A binder for this site on a thioredoxin domain-containing protein from Pseudomonadota has to handle mixed chemistry. Aromatic rings and small nonpolar side chains lie among acidic residues and exposed backbone, partly on helices and partly on loops. Covering the greasy parts means displacing water from their polar neighbours, which then need new partners. Every structure and outcome here comes from a prediction, and real binding may behave differently.

Target sequence: MQVTPLSEFDFHPRLANNHGVSLVLFSAPGCGSCRVWLRLLEAFSSPLLQHCHVVDVQTATAVAREYDVFHLPSLFLFVNGKFHAPLHAEATPALLADAIREALAQPAHEEP

Starting binder, an 81-residue minibinder: MFEYLDRLRESGEISEEAYNVLYNVGMISRKEVRRAGLSLEEVIEEAVRLLRERYDLSRMTPAEIFAEMMRIMEEAIRRLQ

Structure prediction before any mutation:
């Protein structure tokens, strides 16, 4: 999928305009596992996922703090612009797809 | 989501770009406003009025608007407590 950046200037209004399921990756330069995830997401495709974004925590510090991002990579699902769930998955297409499906089958979590 | 901001955008009093930055700051600040026991709508309205009294938004970059609005949100919370 195309992975488009979100900044601390447009994070919420961009997500609010997304229809369907959005996956957001919190990342930073020099994070090797973040690069693995970014490459996986660029090649990933699922009918369950309509939007994919990356946030650089070194420049979007207010947003990273807002979501209590203490570990990289961190992945979050949003549904129709609203926070849905954190994702905890190994970086393979099959396990990511399973994690998305399982998260969507549950009610939305409280925001961190 | 913010009635005051929506009205300013609809009337053309602020640009779409300014609206997006102000909306974003409001959402980022929502937990702090809630902890203060205040209405997010009221704090946003107070902060946007202060911002527009002090600055011409049409002459500012998104980064400048963001920085000033973040500071003014803190001030608006203090005024309304």
């Amino acid at each position: 999928m195309q992975v488009t950046p979100l900044s601390e200037f447009d994070f919420h209004p961009r997500l609010a305009n997304n229809h369907g399921v959005s996956l957001v990756l919190f990342s930073a330069p020099g994070c090797g596992s973040c690069r693995v995830w970014l490459r996986l997401l660029e090649a990933f495709s699922s009918p369950l996922l309509q939007h994919c974004h990356v946030v650089d925590v070194q420049t979007a510090t207010a947003v990273a703090r807002e979501y209590d991002v203490f570990h990289l990579p961190s992945l979050f699902l949003f549904v129709n612009g609203k926070f849905h769930a954190p994702l905890h998955a190994e970086a393979t297409p099959a396990l990511l797809a399973d994690a998305i499906r399982e998260a969507l089958a549950q009610p939305a979590h409280e925001e961190p | 989501m913010f009635e005051y901001l929506d009205r300013l955008r609809e009337s053309g009093e602020i640009s779409e770009e300014a609206y997006n930055v102000l909306y974003n700051v409001g959402m980022i600040s929502r937990k702090e406003v809630r902890r203060a026991g205040l209405s997010l709508e009221e704090v946003i309205e107070e902060a946007v009025r202060l911002l527009r009294e002090r600055y011409d938004l049409s002459r500012m970059t998104p980064a400048e608007i963001f920085a000033e609005m973040m500071r003014i949100m803190e001030e608006a919370i203090r005024r309304l407590q």

The binder presents mainly its second helix. Its Asn20, Tyr23 and Met27 lie against the target's His12 and Pro13, while Asn24 hydrogen-bonds to the target backbone at Glu8 and His12. Further along, binder Ile28 meets the target's Ala62 and Val63, Arg30 forms salt bridges with the target's Glu66 and Glu111, and Lys31 bonds to the target backbone at Glu66 and Pro112. From the fourth helix, the binder's Ala63 and Phe66 rest on target Phe9. Each variant is built on the best design so far, which I call the template.

## Variant 1: M1P, R49Q, I72L

The complex bearing M1P, R49Q and I72L is predicted to be about as tight as the template's. These binder positions, at the N-terminus and in the third and fourth helices, make no lasting contact with the target before or after. The template stays.

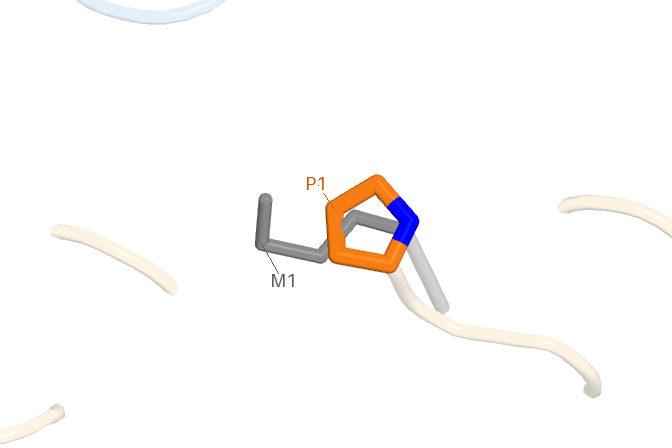
M1P has no target residue near enough to draw; in the close-ups, the old side chain is gray, the new one orange and target residues blue. Only one of the repeated predictions is pictured each time, with dashes for its possible hydrogen bonds; the description keeps to bonds found in a majority of the models.

## Variant 2: M27W

I'd call M27W a heavy loser for predicted binding. Binder Met27 lies against target His12, and with tryptophan there the binder no longer finds a reliable placement. Methionine can bend around a neighbouring ring, whereas the broad, rigid indole probably cannot fit this spot. We keep Met27.

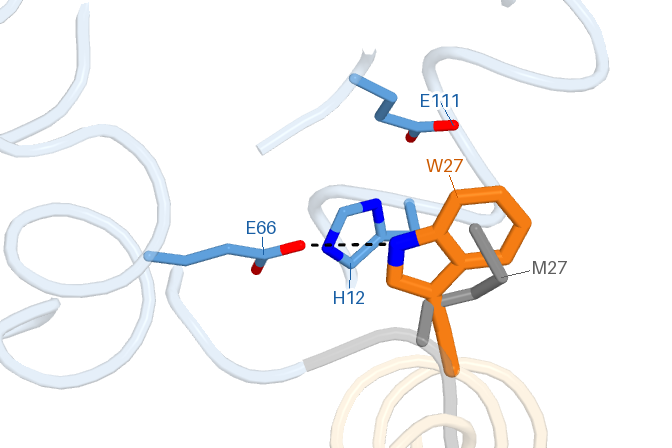
M27W with target His12, Glu66 and Glu111.

## Variant 3: E74P

The E74P variant is expected to bind about as well as the template. Position 74, in the binder's fourth helix, is off the interface with either residue. Elsewhere, binder Lys31 loses its hydrogen bond to the backbone of target Glu66, which suggests that this bond is dispensable. The template is unchanged.

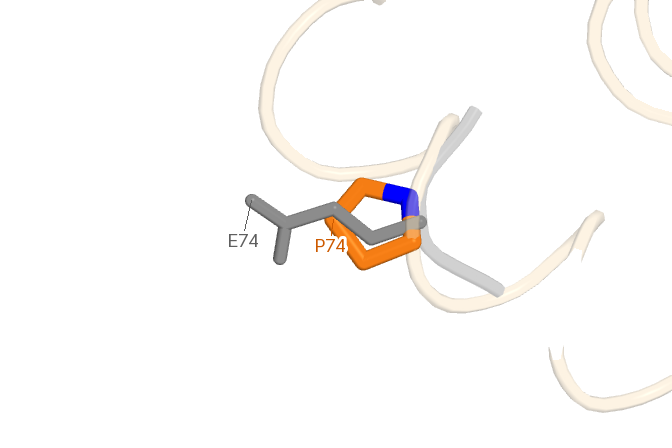
E74P, with no target residue close enough to show.

## Variant 4: N24S, K31F, F66I

With N24S, K31F and F66I, modelled binding drops sharply, and the complex has no dependable geometry. Serine may be too short to make binder Asn24's bonds to the target backbone, and phenylalanine cannot donate those of Lys31. Isoleucine also removes the binder ring that lay against target Glu8 and Phe9. Any of these could be responsible, and none is kept.

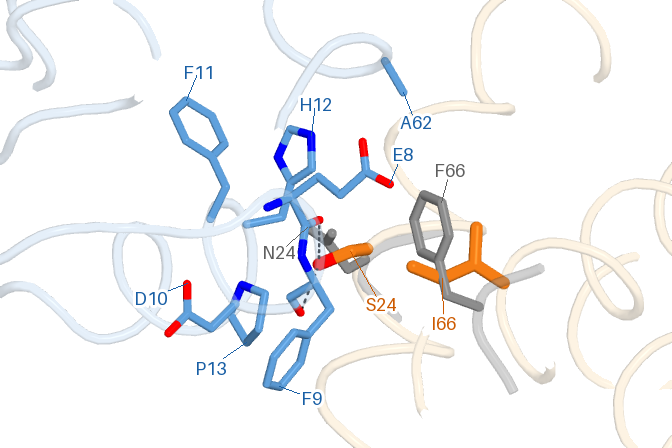
N24S and F66I beside the target stretch from Glu8 to Pro13, and Ala62.

## Variant 5: Y23M

The complex bearing Y23M is likely no different in predicted strength from the template's. Methionine covers target His12 and Pro13 just as the binder's tyrosine does. I infer that this position supplies nonpolar surface and needs neither the ring nor its hydroxyl. Tyr23 remains in the template.

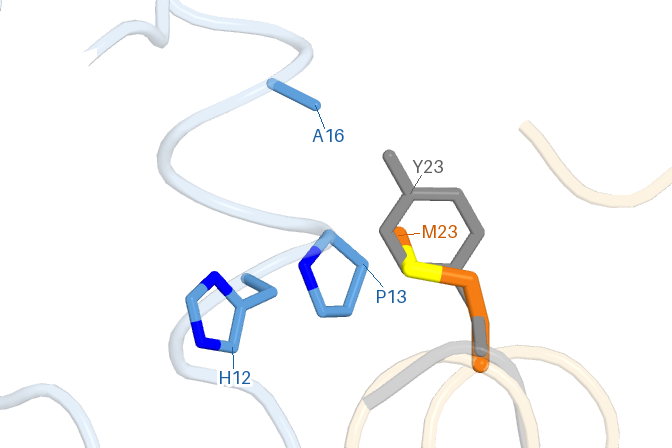
Y23M with target His12, Pro13 and Ala16.

## Variant 6: V21T, Y23H, R30M, K31R

I'd call V21T, Y23H, R30M and K31R together a serious loss for predicted binding. No trustworthy arrangement emerges. Methionine cannot keep binder Arg30's salt bridges to target Glu66 and Glu111, which makes it a natural suspect. But the binder also becomes more polar at 21, which grazes target Phe9, and at 23, while 31 gains a bulkier charged tip. The set is dropped with the cause unresolved.

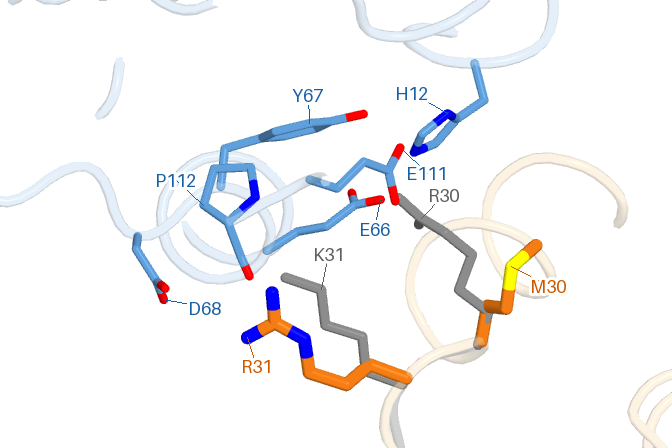
K31R and R30M, laid onto the earlier design's pose, near target Glu66, Tyr67, Glu111 and Pro112.

## Variant 7: V21I, M27H, K31Y

The variant with V21I, M27H and K31Y is predicted to be a worse binder than the template. Binder Ile21 settles more fully on target Phe9, and His27 gains hydrogen bonds to target His12 and Glu66. Against that, Tyr31 gives up the lysine's backbone bonds and makes no lasting contact. Binder Asn24 also slips off target Asp10, and binder Ala63 off Phe9. The gains apparently fail to cover the losses, so the template stands.

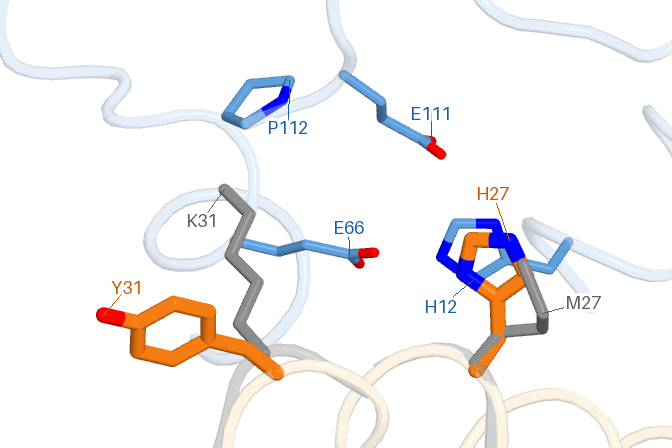
M27H and K31Y with target His12, Glu66, Glu111 and Pro112.

## Variant 8: N20Y, V21F, A63I

On making N20Y, V21F and A63I, computed binding falls steeply, and the binder's position becomes uncertain. Each replacement enlarges a binder side chain next to the target, with 20 facing Pro13 and both 21 and 63 facing Phe9. Crowding is a reasonable guess, though I cannot assign it to one position. None goes forward.

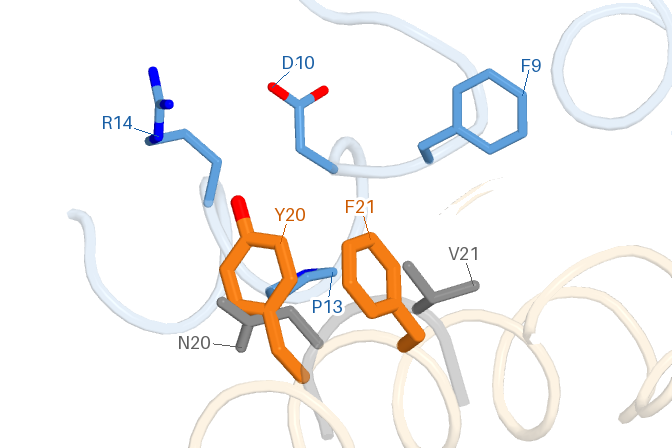
N20Y and V21F with target Phe9, Asp10, Pro13 and Arg14.

## Variant 9: I28L, R30G, K31S, F66K

The complex bearing I28L, R30G, K31S and F66K is predicted to be far looser than the template's, with no settled docking. The binder loses both positive charges facing the target's Glu66 and Glu111 region, and glycine tends to weaken a helix. Leucine also reshapes the contact with target Ala62 and Val63, and lysine replaces the ring on target Phe9. These effects cannot be separated, and the template stays.

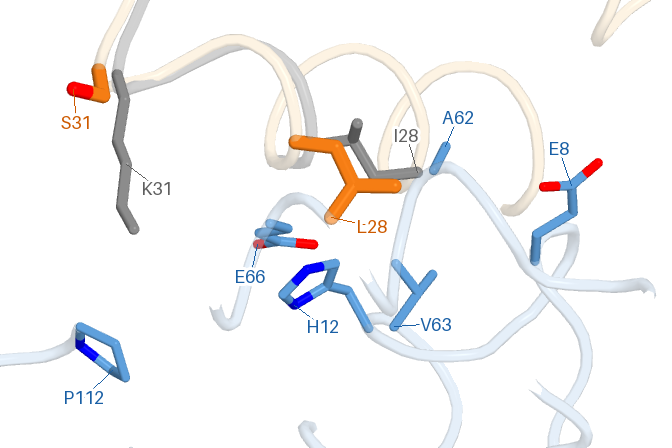
I28L and K31S, laid onto the earlier design's pose, near target Ala62, Val63, Glu66 and Pro112.

## Variant 10: I44V, E45Q, E74P

I'd call I44V, E45Q and E74P together a winner for predicted binding. None of these binder residues holds a contact with the target, and Lys31 again loses its bond to the backbone of target Glu66, so the contacts do not explain the gain. E74P alone was neutral, which points to the third-helix pair or to the combination. This variant becomes the template.

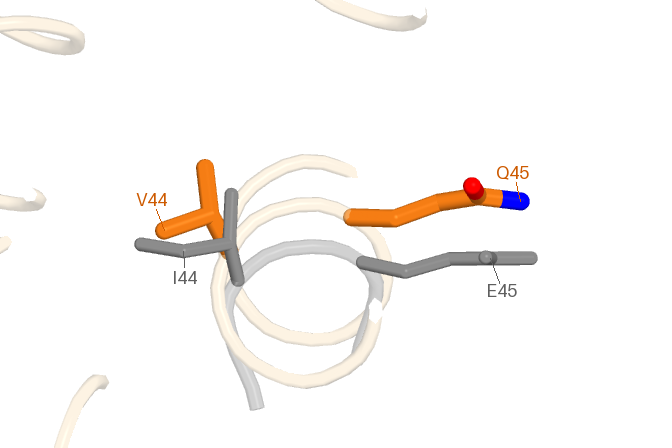
I44V and E45Q, with no target residue within drawing range.

## Variant 11: S29K

The S29K variant is expected to bind better than the template. Position 29 is on the binder's main contact helix, but neither residue engages the target steadily. Lysine suits a helix better than serine and adds positive charge near an acidic site. Either might help, although no contact demonstrates it. Lys29 joins the template.

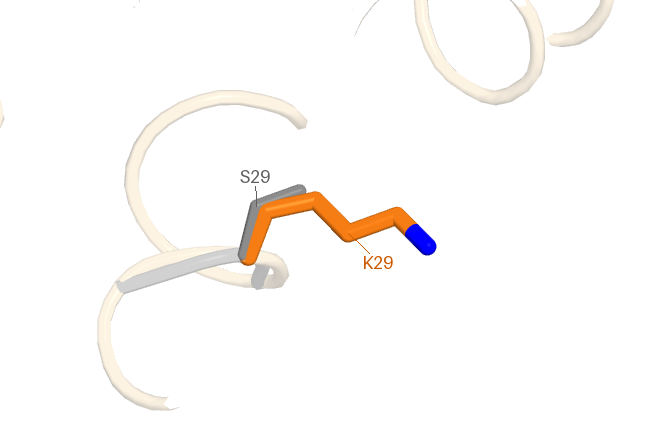
S29K, with no target residue near enough to appear.

## Variant 12: N20R, A63E, F66A

With N20R, A63E and F66A, modelled binding drops a long way. Binder Arg20 still touches target Pro13, and Glu63 and Ala66 still touch target Phe9, but position 66 no longer reaches target Glu8. Shrinking that side chain while placing a carboxylate beside a nonpolar ring may make for a poor fit, even though most contacts persist. All are discarded.

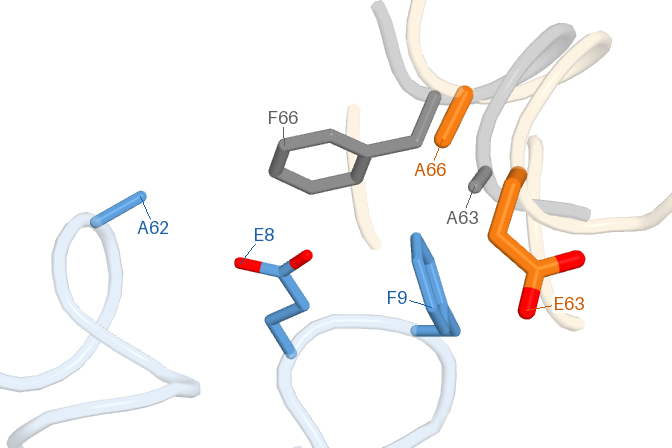
F66A and A63E with target Glu8, Phe9 and Ala62.

## Variant 13: S11A

The complex bearing S11A is predicted to be much the same in strength as the template's. This residue is in the binder's first helix, and neither serine nor alanine has a lasting contact with the target. Ser11 stays.

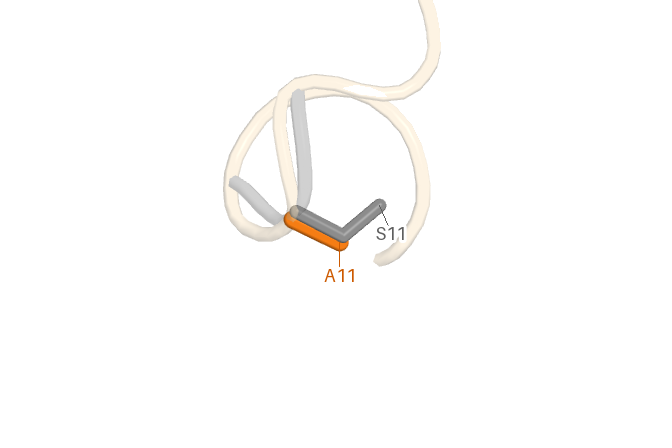
S11A, with no target residue close enough to draw.

## Variant 14: I28N, R30E, A63S

I'd call I28N, R30E and A63S together a major loss for predicted binding, and the binder has no convincing placement. R30E puts a negative charge where the binder paired with target Glu66 and Glu111, so repulsion is plausible. Asparagine also brings a polar group to the nonpolar contact with target Ala62, and serine adds a hydroxyl by target Phe9. The template is retained.

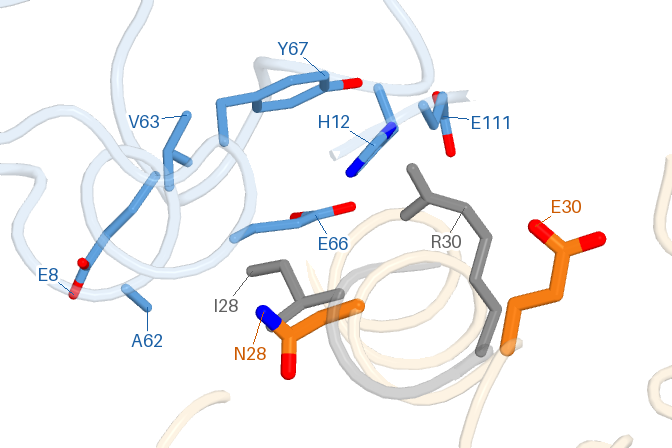
I28N and R30E with target residues including Ala62, Val63, Glu66 and Glu111.

## Variant 15: N24D, M27Y, I28M, F66D

The variant with N24D, M27Y, I28M and F66D is predicted to bind far worse than the template. Binder Asp24 keeps the backbone bonds to target Phe11 and His12 but loses the one to Glu8, as one would expect if that bond needs the amide's donor group. Binder Asp66 also loses touch with Glu8, and both new acids sit near an already acidic loop.

Met28 still meets target Ala62, Tyr27 gains a hydrogen bond to target Glu111, and Arg30 gains one to the target backbone at Pro112. These do not rescue the variant, and it is set aside.

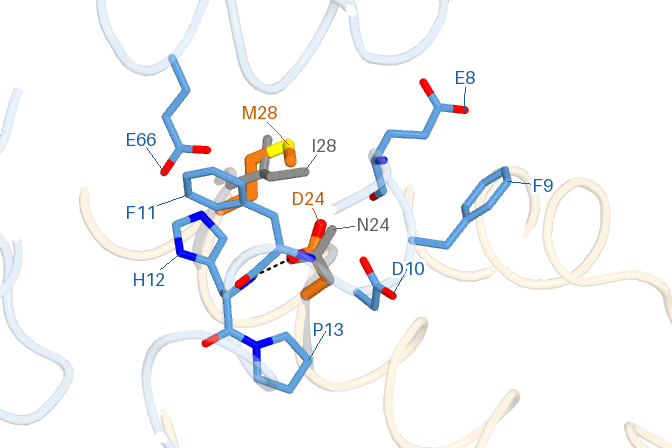
N24D and I28M with target Glu8 through Pro13, and Glu66.

## Variant 16: N20Y, M27R, I28F, P74Q

On making N20Y, M27R, I28F and P74Q, computed binding falls sharply. The new contacts look attractive. Binder Arg27 hydrogen-bonds to target His12 and pairs with Glu66 and Glu111, while Phe28 spreads across target Glu8, His12, Ala62, Val63 and Glu66. Tyr20 stays on target Pro13, and position 74 remains off the interface.

However, binder Asn24 trades its backbone bond at target Phe11 for one at Phe9, and binder Pro62 loses its contact with Phe9. I suspect that the larger side chains shift the binder out of its fit. We keep the template.

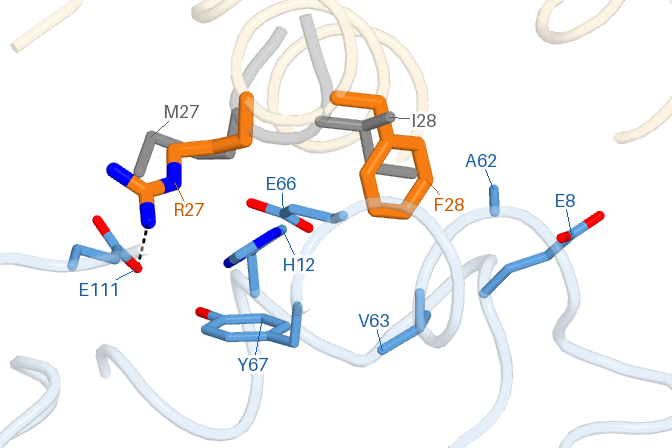
I28F and M27R with target His12, Ala62, Val63, Glu66 and Glu111, among others.

## Variant 17: Y23F, P62A, A63V

The complex bearing Y23F, P62A and A63V is predicted to be about as tight as the template's. Binder Phe23 covers target His12 and Pro13, again suggesting that the hydroxyl is unnecessary. Binder Ala62 and Val63 both keep contact with target Phe9, so modest nonpolar exchanges seem acceptable there. None is adopted.

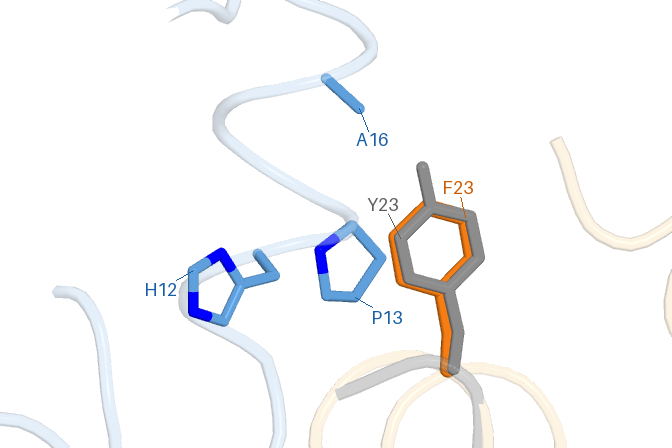
Y23F with target His12, Pro13 and Ala16.

## Variant 18: M1P, P62E, F66Q, I72L

I'd call M1P, P62E, F66Q and I72L together a winner for predicted binding. Binder Gln66 stays against target Phe9 and hydrogen-bonds to the backbone of Glu8, a residue the phenylalanine only leaned on. Binder Glu62 keeps the proline's contact with Phe9.

M1P and I72L remain off the interface and were part of a neutral variant earlier. The new bond is therefore an appealing explanation, since glutamine offers both a nonpolar stem and a hydrogen-bonding tip, but F66Q is not tested alone. The whole set enters the template.

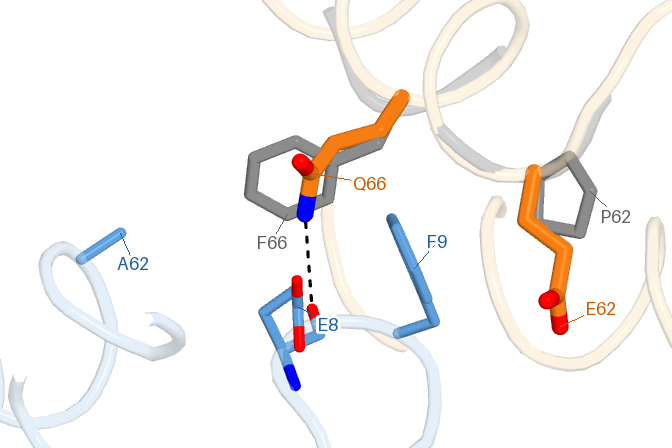
F66Q and P62E with target Glu8, Phe9 and Ala62.

## Variant 19: A63S

The A63S variant is expected to bind as well as the template. The binder's serine sits against target Phe9 much as alanine does, so a small polar group seems tolerable. In hindsight, I28N and R30E are the likelier culprits in variant 14, although that had a different template. Ala63 stays.

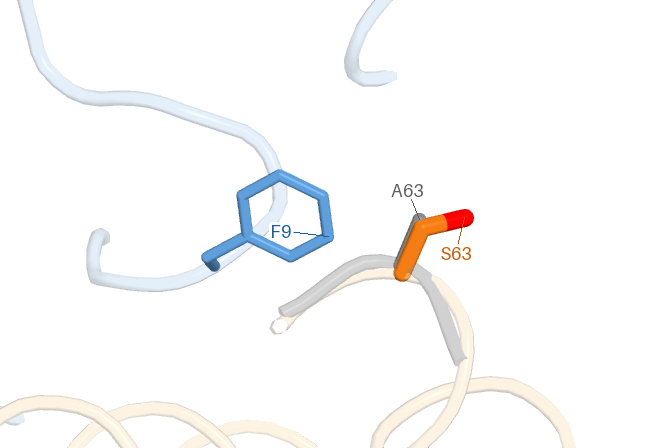
A63S with target Phe9.

## The resulting design

The best design overall is variant 18, which carries M1P, S29K, I44V, E45Q, P62E, F66Q, I72L and E74P. It is predicted to bind far better than the starting design, and its interface is modelled with confidence.

Final sequence: PFEYLDRLRESGEISEEAYNVLYNVGMIKRKEVRRAGLSLEEVVQEAVRLLRERYDLSRMTEAEIQAEMMRLMPEAIRRLQ

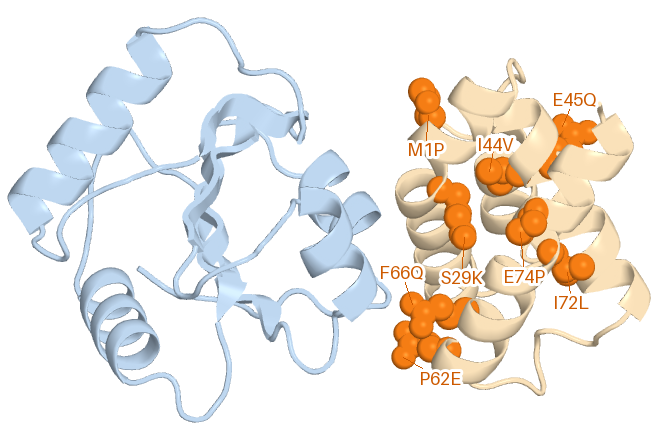
The final complex, with the target pale blue, the binder pale orange and side chains that differ from the start as orange spheres.

## What this target wants

The predictions favor keeping the contact face of the binder's second helix largely intact. At its centre they favor an amide, Asn24, bonding to the target backbone at Glu8, Phe11 and His12. Flexible Met27 lies on target His12, Ile28 on target Ala62, and Asn20 on target Pro13. Position 23 needs nonpolar surface for His12 and Pro13, which tyrosine, phenylalanine or methionine can provide. At the acidic end, the favored designs keep Arg30 against target Glu66 and Glu111, with Lys31 reaching the backbone of Pro112.

Around target Phe9, the predictions favor binder Val21, a small residue at 63, and Glu62 together with Gln66, whose amide reaches the backbone of target Glu8. Positions outside the contact face also deserve attention, as Lys29 shows.

They disfavor tryptophan at 27. On the weaker evidence of combined replacements, they also disfavor extra bulk at 20 and 28, acids at 24 and 66, and removing or reversing the charge at 30. A new hydrogen bond or salt bridge is a poor guide by itself, since several variants gain such contacts while disturbing the existing fit and are predicted to bind worse.